A glutamate on a β-strand sits among the leucine and isoleucine side chains of this site, placing a negative charge beside a nonpolar surface. It belongs to the target, a DUF2187 domain-containing protein from Oenococcus, and the binder is a 120-residue nanobody. All structures and binding effects described here are computed predictions, and none has been measured.

Target sequence: MPLKPNELAEQNSRFRVGDVLLAEPYGGLQHPITGQVERIYEHSLLIEITDNQKDDQITVTEMNHRAVVPMDSVEIIKRGPKPKKTETDDDA

Starting nanobody: QVQLQESGGGLVQPGGSLRLSCAASGSGIKFRSMGWYRQDPGKGRELVALIFKSGSTYYAGSVKGRFTISRDNAKNTVYLEMSSLKPEDTAVYYCNAPGRDSRGVSESFWGQGTQVTVSS

In silico complex, binder last:
Amino acid sequence: MPLKPNELAEQNSRFRVGDVLLAEPYGGLQHPITGQVERIYEHSLLIEITDNQKDDQITVTEMNHRAVVPMDSVEIIKRGPKPKKTETDDDA
Amino acid sequence: QVQLQESGGGLVQPGGSLRLSCAASGSGIKFRSMGWYRQDPGKGRELVALIFKSGSTYYAGSVKGRFTISRDNAKNTVYLEMSSLKPEDTAVYYCNAPGRDSRGVSESFWGQGTQVTVSS
Repeated sequence: MPLKPNELAEQNSRFRVGDVLLAEPYGGLQHPITGQVERIYEHSLLIEITDNQKDDQITVTEMNHRAVVPMDSVEIIKRGPKPKKTETDDDA
Repeated sequence: QVQLQESGGGLVQPGGSLRLSCAASGSGIKFRSMGWYRQDPGKGRELVALIFKSGSTYYAGSVKGRFTISRDNAKNTVYLEMSSLKPEDTAVYYCNAPGRDSRGVSESFWGQGTQVTVSS
């Protein structure tokens, strides 16, 4: 069954684990950070920080390279891969 | 509904400078993040710089200190000032406005691209 328009919009705009995000700075961070989604909450995301500016290096280390960021303060810059199940079984 | 048009590309020598412009038209564009991606021959598109709707800016590590993104809200235009250009900056540069339509479906708008060539 096809999804309703609202459900399709949520699926198309929904975050998935593995998405790479660019997040606005807040808290102790001075600059935007790049991170990969580890967990998805109702209005926020747990990300592992994968790129940051030097001025934030100490702060990022103190955060153990993880941040909880609001969904409305990020942009998806690369979609995470879906689990791959495309291998054909009948190959000669 | 949202249209983006890039300009300012061209051929420059290594160490040279260029200023790309992205003129945007359509409702709501003032309140969206805007970014520049580039596509190298044989590779996918990569994010180069992004300016959030708040005005915060991001730069890829390979261009930090050399490129500057800015926005002129009065003209609905986003700029990418590129300096100290290197041959590896050769690419088609695309302006991008990420977002969702009125139905909530993910909808990114892209320009047609402008070629930047840094001859070696």

Residues are numbered sequentially along each chain, not by an antibody scheme, which makes that glutamate Glu75. In the starting model, binder Ser33 in CDR1, the first binding loop, hydrogen-bonds to it, and Pro98 in CDR3 rests against it. From CDR2, Leu50, Phe52 and Tyr58 gather around target Leu22, while Ser54 hydrogen-bonds to target Glu24. Each mutant is made from the best design so far, called the parent, and compared with it.

## Mutant 1: positions 33 and 58

Ser33 to Asn together with Tyr58 to Lys gives a large predicted loss. The mutant has no reliably modelled binding position, so only the parent's contacts offer clues. Asn may be too long to reproduce the serine's fit against target Glu75, and Lys puts a flexible, charged chain where a ring covers target Leu22 and Pro32. Either change could be responsible.

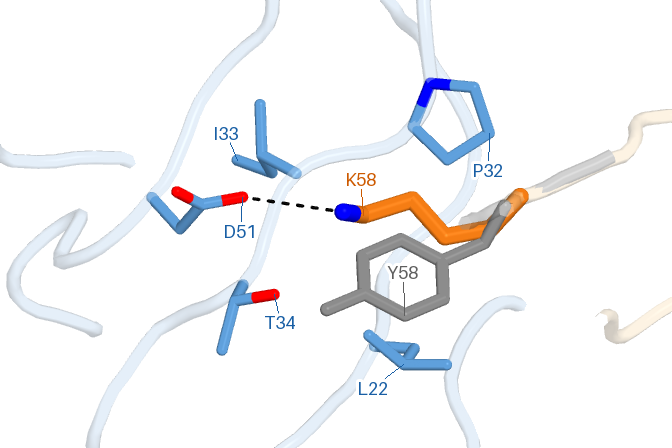
Tyr58 to Lys, with the old side chain in gray, the new one in orange, and target residues including Leu22 and Pro32 in blue. In every panel, a dashed line is a polar contact in that particular model; the text goes by what most predictions agree on, which may be fewer bonds.

## Mutant 2: positions 52 and 57

Phe52 to Ser and Thr57 to Ser, both in CDR2, also bring a large predicted loss. In the parent, Phe52 lies against target Leu22, Ala23, Glu24, Pro32 and Glu75, whereas Thr57 only grazes Pro32. No convincing complex emerges for the mutant. Removal of the ring is the likelier cause, although this pair cannot establish that.

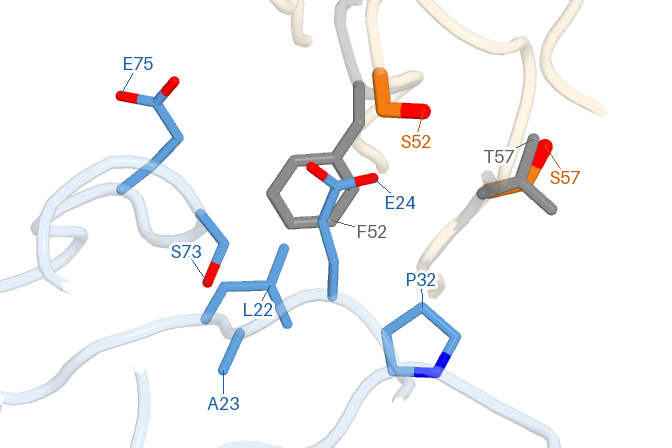
Phe52 to Ser and Thr57 to Ser, overlaid on the parent's pose near target Leu22, Glu24, Pro32 and Glu75.

## Mutant 3: position 52

Phe52 to Val alone is enough for a large predicted loss, and the nanobody again cannot be placed with confidence. Valine is hydrophobic but short and branched. It probably cannot span the surface from target Leu22 to Glu24 and Pro32, which suggests that this position needs size and shape as well as nonpolar character.

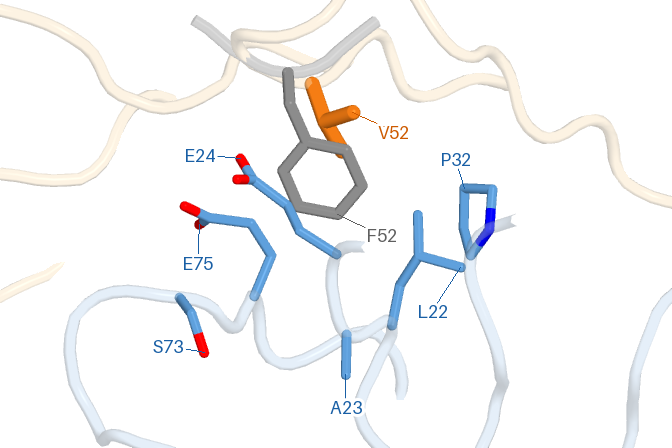
Phe52 to Val beside target Leu22, Ala23, Glu24 and Pro32.

## Mutant 4: positions 100 and 108

Arg100 to Pro with Ser108 to Asp yields a predicted gain, and this mutant becomes the parent. Neither CDR3 position does much at the interface: Arg100 brushes target Ser13, Pro100 brushes Arg14, and residue 108 has no lasting contact in either form.

The nanobody shifts, however. Its Phe52 now reaches target Val74, and its Arg103 lies against target Arg14 and forms a backbone hydrogen bond with Arg79. Proline may restrict the loop to a useful shape, and a lower positive charge may suit these target arginines, but the two mutations cannot be credited separately.

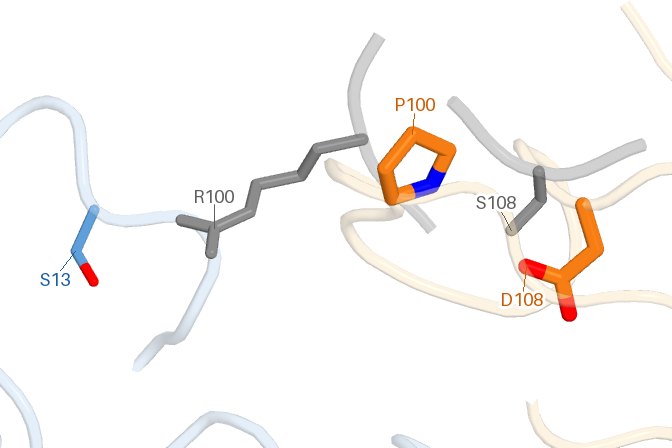
Arg100 to Pro and Ser108 to Asp, shown with target Ser13.

## Mutant 5: positions 50 and 58

Combining Leu50 to Phe with Tyr58 to His causes a large predicted loss. Phe50 meets target Leu22 and Glu75 just as leucine does. The smaller, more polar His58 keeps Leu22 but gives up Pro32, and the backbone hydrogen bond between binder Arg103 and target Arg79 disappears. Reduced coverage at 58 and crowding at 50 are both plausible causes.

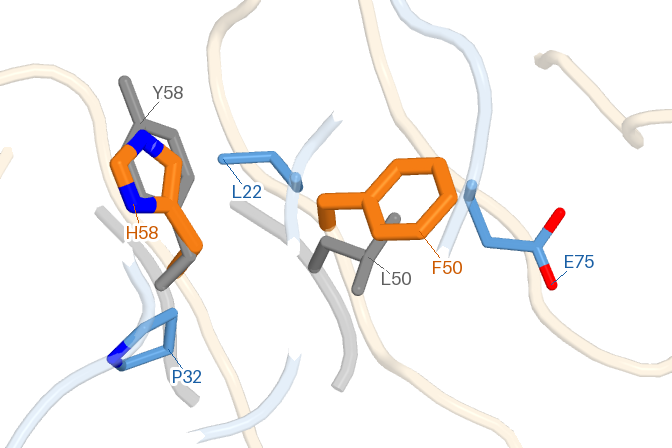
Leu50 to Phe and Tyr58 to His near target Leu22, Pro32 and Glu75.

## Mutant 6: positions 33 and 102

Ser33 to Asn, this time with Ser102 to Gly, produces a large predicted loss. The contacts do not explain it: Asn33 still hydrogen-bonds to target Glu75, and Gly102 retains the backbone hydrogen bond to target Arg14. Glycine might loosen CDR3, or Asn might fit less comfortably. Keeping the same partners does not guarantee the same predicted affinity.

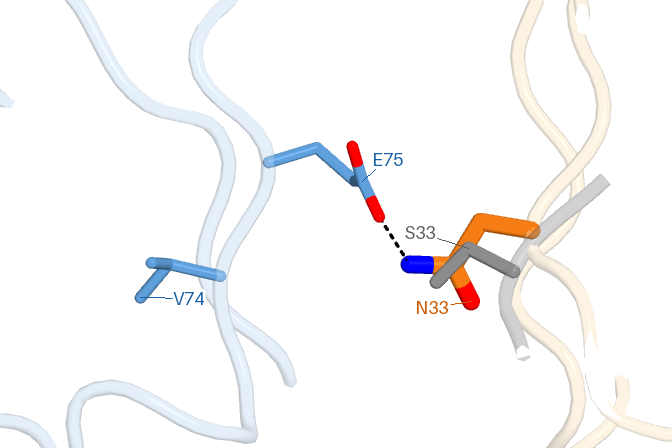
Ser33 to Asn beside target Val74 and Glu75.

## Mutant 7: position 33

For Ser33 to Arg, the predicted loss is large. Arginine forms a salt bridge with target Glu75 and a hydrogen bond to the backbone of Val74, but the nanobody moves. Binder Tyr37 picks up a hydrogen bond to Glu75, and Arg103 trades target Arg14 for Glu42 and His43. Meanwhile, Phe52 leaves Val74 and Pro98 leaves Glu75. The long side chain seems to win its charge pairing at the expense of the surrounding fit.

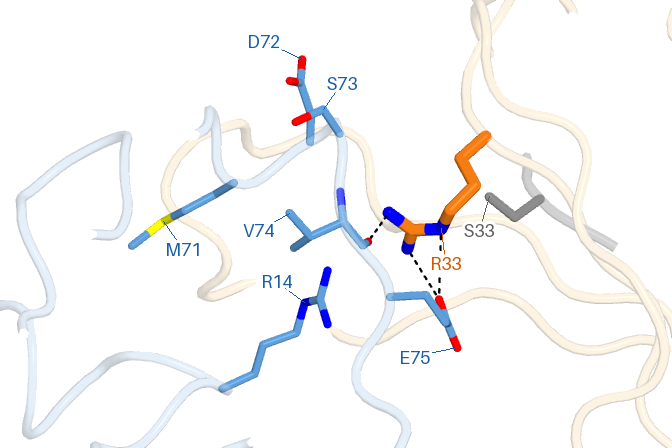
Ser33 to Arg among target Arg14, Asp72, Val74 and Glu75.

## Mutant 8: position 52

Phe52 to Trp results in a predicted loss, though a milder one than with valine. The larger ring preserves contact with target Leu22, Ala23, Glu24 and Pro32 and adds a hydrogen bond to the backbone of Ser73, but it loses Val74 and Glu75. The new bond apparently does not repay the altered packing.

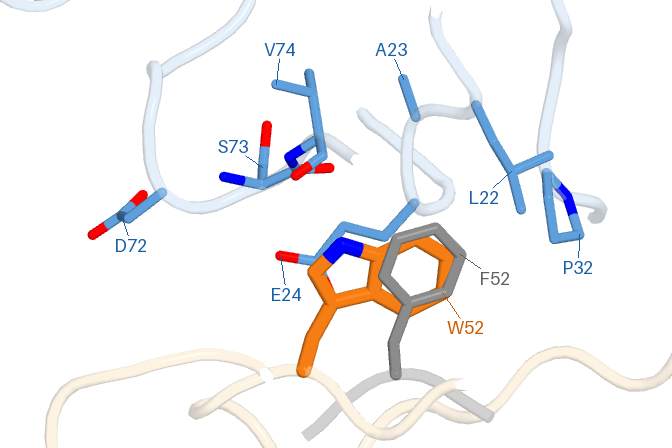
Phe52 to Trp with target Leu22, Glu24, Pro32, Ser73 and Val74.

## Mutant 9: position 52

Changing Phe52 to Gly leads to a large predicted loss, with no dependable model of the complex. Glycine leaves nothing to bridge the target strands that carry Leu22 and Val74, and it makes the backbone more flexible. As with valine, the result suggests that the ring anchors this interface.

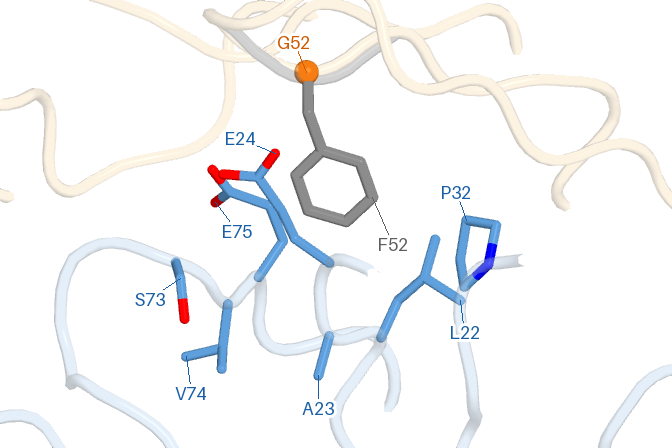
Phe52 to Gly, overlaid on the parent's pose near target Leu22, Pro32, Val74 and Glu75.

## Mutant 10: position 57

Thr57 to Ala delivers a predicted gain and is carried forward in the new parent. Both residues only skim target Pro32, so the contacts offer no explanation. Removing a branched side chain next to binder Tyr58 may help CDR2 settle, but that is conjecture.

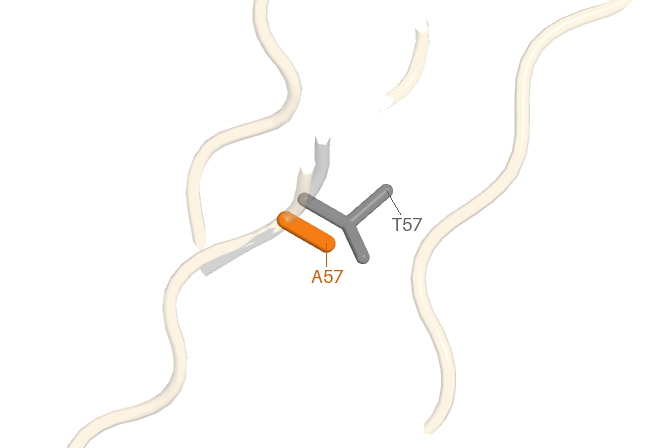
Thr57 to Ala, with no target residue near enough to be drawn.

## Mutant 11: position 52

Phe52 to Tyr incurs a large predicted loss. Tyrosine adds only a hydroxyl group and hydrogen-bonds to the backbone of target Leu22, yet it stops packing against Leu22, Pro32 and Val74, keeping Ala23 and Glu24. Binder Leu47 also parts from target Ile77. Binder Arg32 gains a salt bridge with target Glu75 while approaching the positive Arg14. Satisfying the hydroxyl probably draws the ring out of its nonpolar seat.

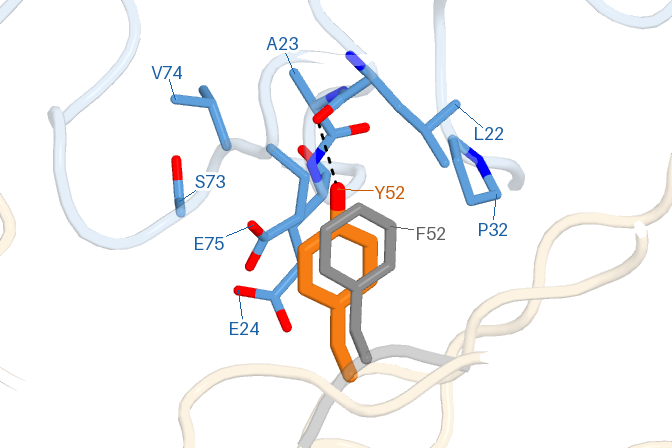
Phe52 to Tyr beside target Leu22, Ala23, Glu24, Pro32 and Val74.

## Mutant 12: positions 52 and 56

Phe52 to Trp with Ser56 to Ala leaves predicted binding essentially unchanged, and the parent stays. Trp52 keeps the phenylalanine's contacts except target Val74, and Ala56 lies against Pro25 as serine does. Binder Arg32 again pairs with target Glu75, touches Asp72 and nears Arg14. Ala56 might offset a cost of tryptophan, but the parent has also acquired Ala57 since Trp was tested alone, so the comparison is imperfect.

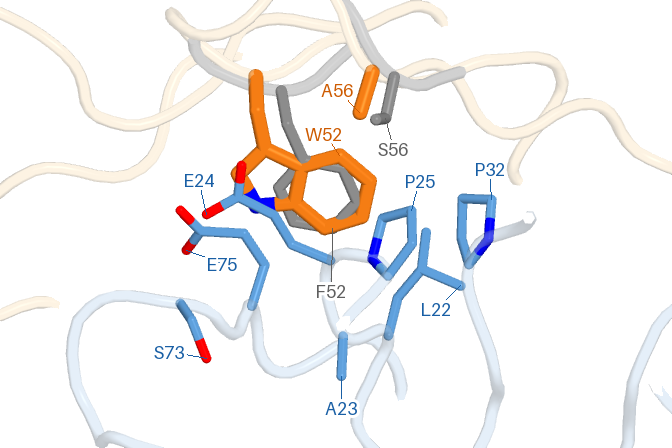
Phe52 to Trp and Ser56 to Ala near target Leu22, Glu24, Pro25 and Pro32.

## Mutant 13: positions 50 and 52

Pairing Leu50 to Arg with Phe52 to Trp gives a large predicted loss. Arg50 still touches target Leu22 and Glu75, but forms no salt bridge, while Trp52 and Arg32 behave as in the previous mutant. Suspicion therefore falls on placing an unpaired charge beside the nonpolar Leu22, although Arg50 is not tested alone.

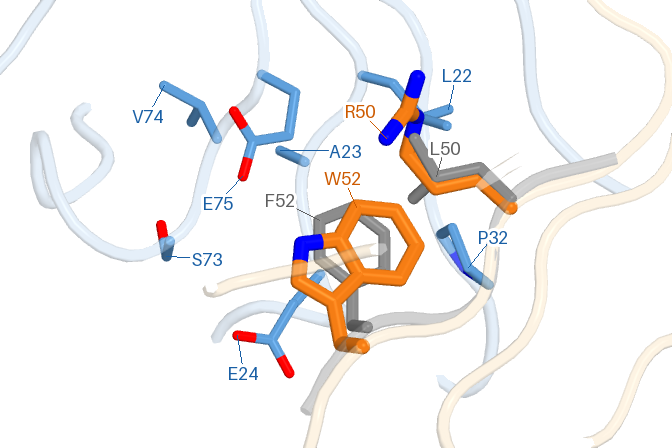
Leu50 to Arg and Phe52 to Trp with target Leu22, Pro32, Val74 and Glu75.

## Mutant 14: positions 54 and 98

With Ser54 to Tyr and Pro98 to Ala, a large predicted loss follows. The serine's hydrogen bond to target Glu24 gives way to a glancing contact, and Ala98 scarcely reaches Glu75, where proline sits snugly. The backbone hydrogen bond from binder Ser102 to target Arg14 also goes. Tyrosine may be too long for one role and alanine too small for the other.

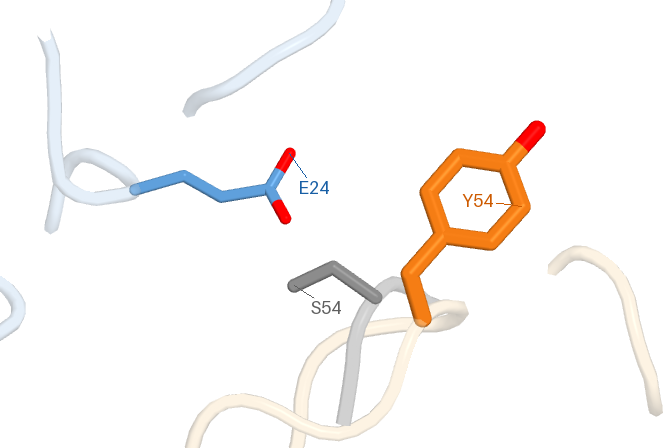
Ser54 to Tyr beside target Glu24.

## Mutant 15: positions 50 and 98

Leu50 to Arg plus Pro98 to Gln amounts to another large predicted loss. Arg50 keeps target Leu22 but loses Glu75, while Gln98 stays against Glu75 and hydrogen-bonds to the backbone of Ile76. The nanobody repositions, and its Arg32 forms a salt bridge with Glu75. However, Phe52 leaves target Pro32, and Ser102 and Arg103 lose their hold on target Arg14. The new polar contacts appear not to make up for the disturbed ones.

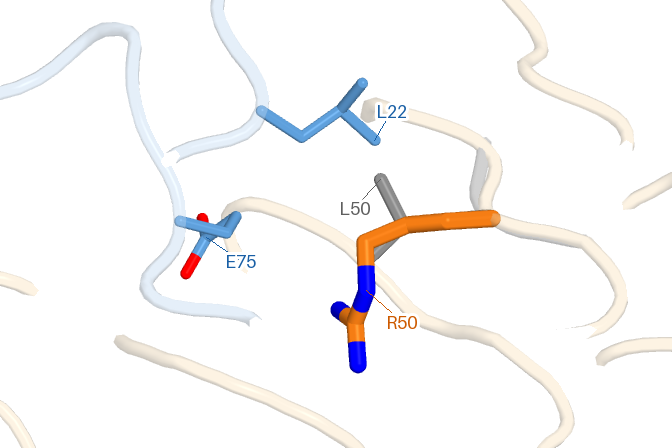
Leu50 to Arg with target Leu22 and Glu75.

## Mutant 16: positions 53 and 106

Lys53 to Ser and Ser106 to Asp together bring a predicted gain, and both pass into the parent. Lys53 only grazes target Glu24, Ser53 has no persistent contact, and residue 106 has none before or after. The differences lie elsewhere: binder Arg32 now rests on target Asp72 and hydrogen-bonds to the backbone of Val74, despite nearing Arg14, while Leu50 loses Glu75. Both mutations make the nanobody less positive, so the benefit could come from charge or from loop adjustment.

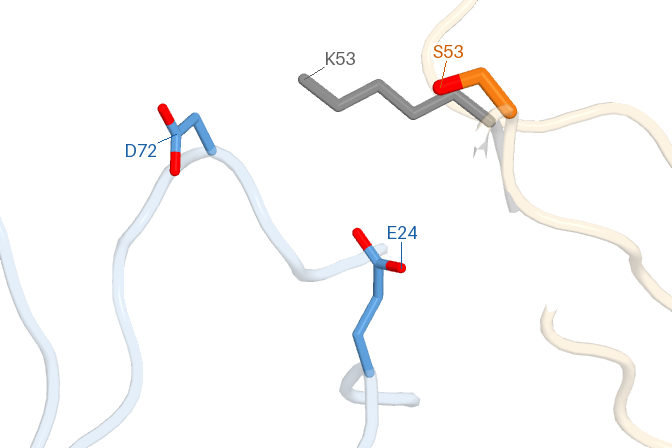
Lys53 to Ser near target Glu24 and Asp72.

## Mutant 17: position 105

Val105 to Ile makes no appreciable difference to predicted binding, so valine is retained. Both branched, nonpolar side chains lie against target Ile77, and the extra carbon seems to find nothing further to cover.

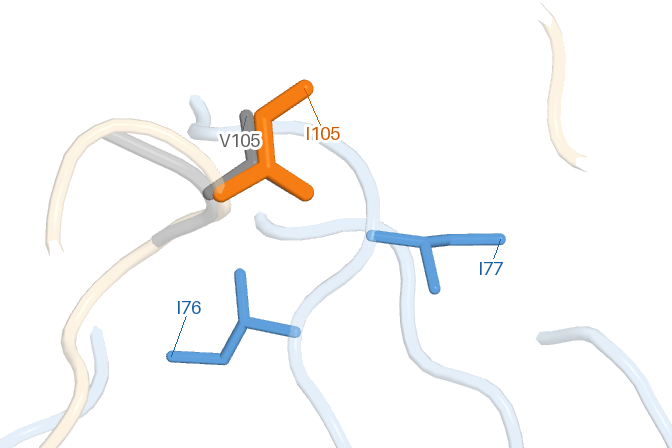
Val105 to Ile beside target Ile76 and Ile77.

## Mutant 18: positions 33 and 102

Ser33 to Lys with Ser102 to Ile shows a large predicted loss, and the bound arrangement becomes uncertain. In the parent, Ser33 hydrogen-bonds to target Glu75 and the backbone of Ser102 to target Arg14. Lysine may be too long, as arginine appears to be, but a bulky isoleucine could also distort CDR3.

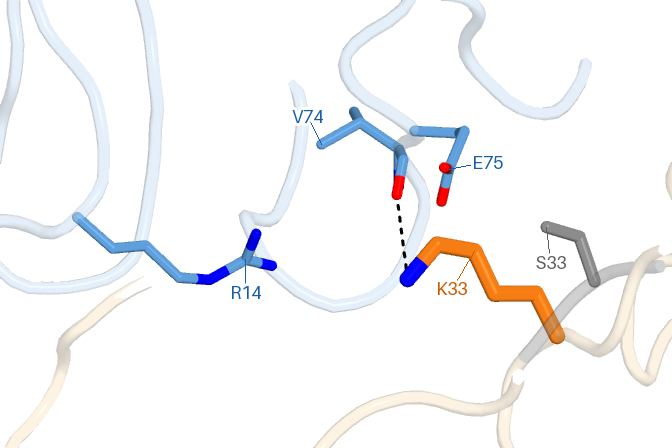
Ser33 to Lys with target Arg14, Val74 and Glu75.

## The resulting design

The best design is mutant 16, with a large predicted gain over the start and a confidently modelled interface. It carries Lys53 to Ser, Thr57 to Ala, Arg100 to Pro, Ser106 to Asp and Ser108 to Asp.

Final nanobody: QVQLQESGGGLVQPGGSLRLSCAASGSGIKFRSMGWYRQDPGKGRELVALIFSSGSAYYAGSVKGRFTISRDNAKNTVYLEMSSLKPEDTAVYYCNAPGPDSRGVDEDFWGQGTQVTVSS

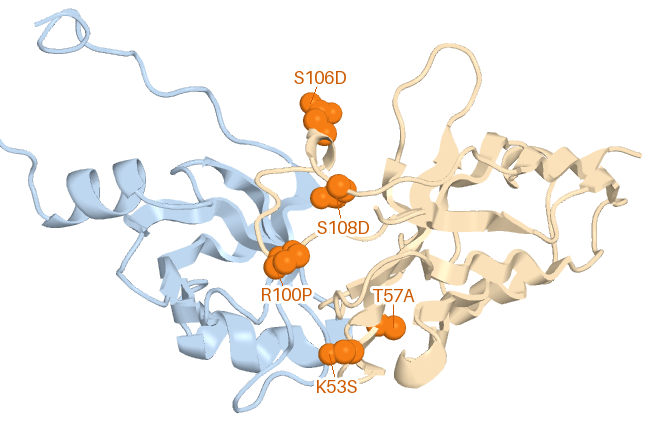
The whole final complex, with the target in pale blue, the binder in pale orange, and side chains that differ from the start as orange spheres.

The predictions favor a nonpolar core around target Leu22, built from binder Leu50, Phe52 and Tyr58. The evidence is strongest for phenylalanine at 52: small residues and tyrosine bring large losses, and tryptophan at best breaks even in combination. Support for Leu50 and Tyr58 comes only from double mutants. Binder Leu47 and Val105 cover target Ile77, with isoleucine equally acceptable at 105.

Around that core, the favored design keeps short hydrogen-bonding side chains facing the target's glutamates, Ser33 at Glu75 and Ser54 at Glu24, with Pro98 also against Glu75. Its salt bridge to Glu75 comes from Arg32, while the backbones of Ser102 and Arg103 engage target Arg14 and Arg79. Framework Lys64 adds a hydrogen bond to target Gln53.

The predictions argue against longer or positively charged residues at 33, against arginine at 50, and against trading established packing for a new polar bond. They favor leaving the central side chains intact and adjusting loop positions that hardly touch the target, using smaller residues at 53 and 57, proline at 100 and a less positive CDR3.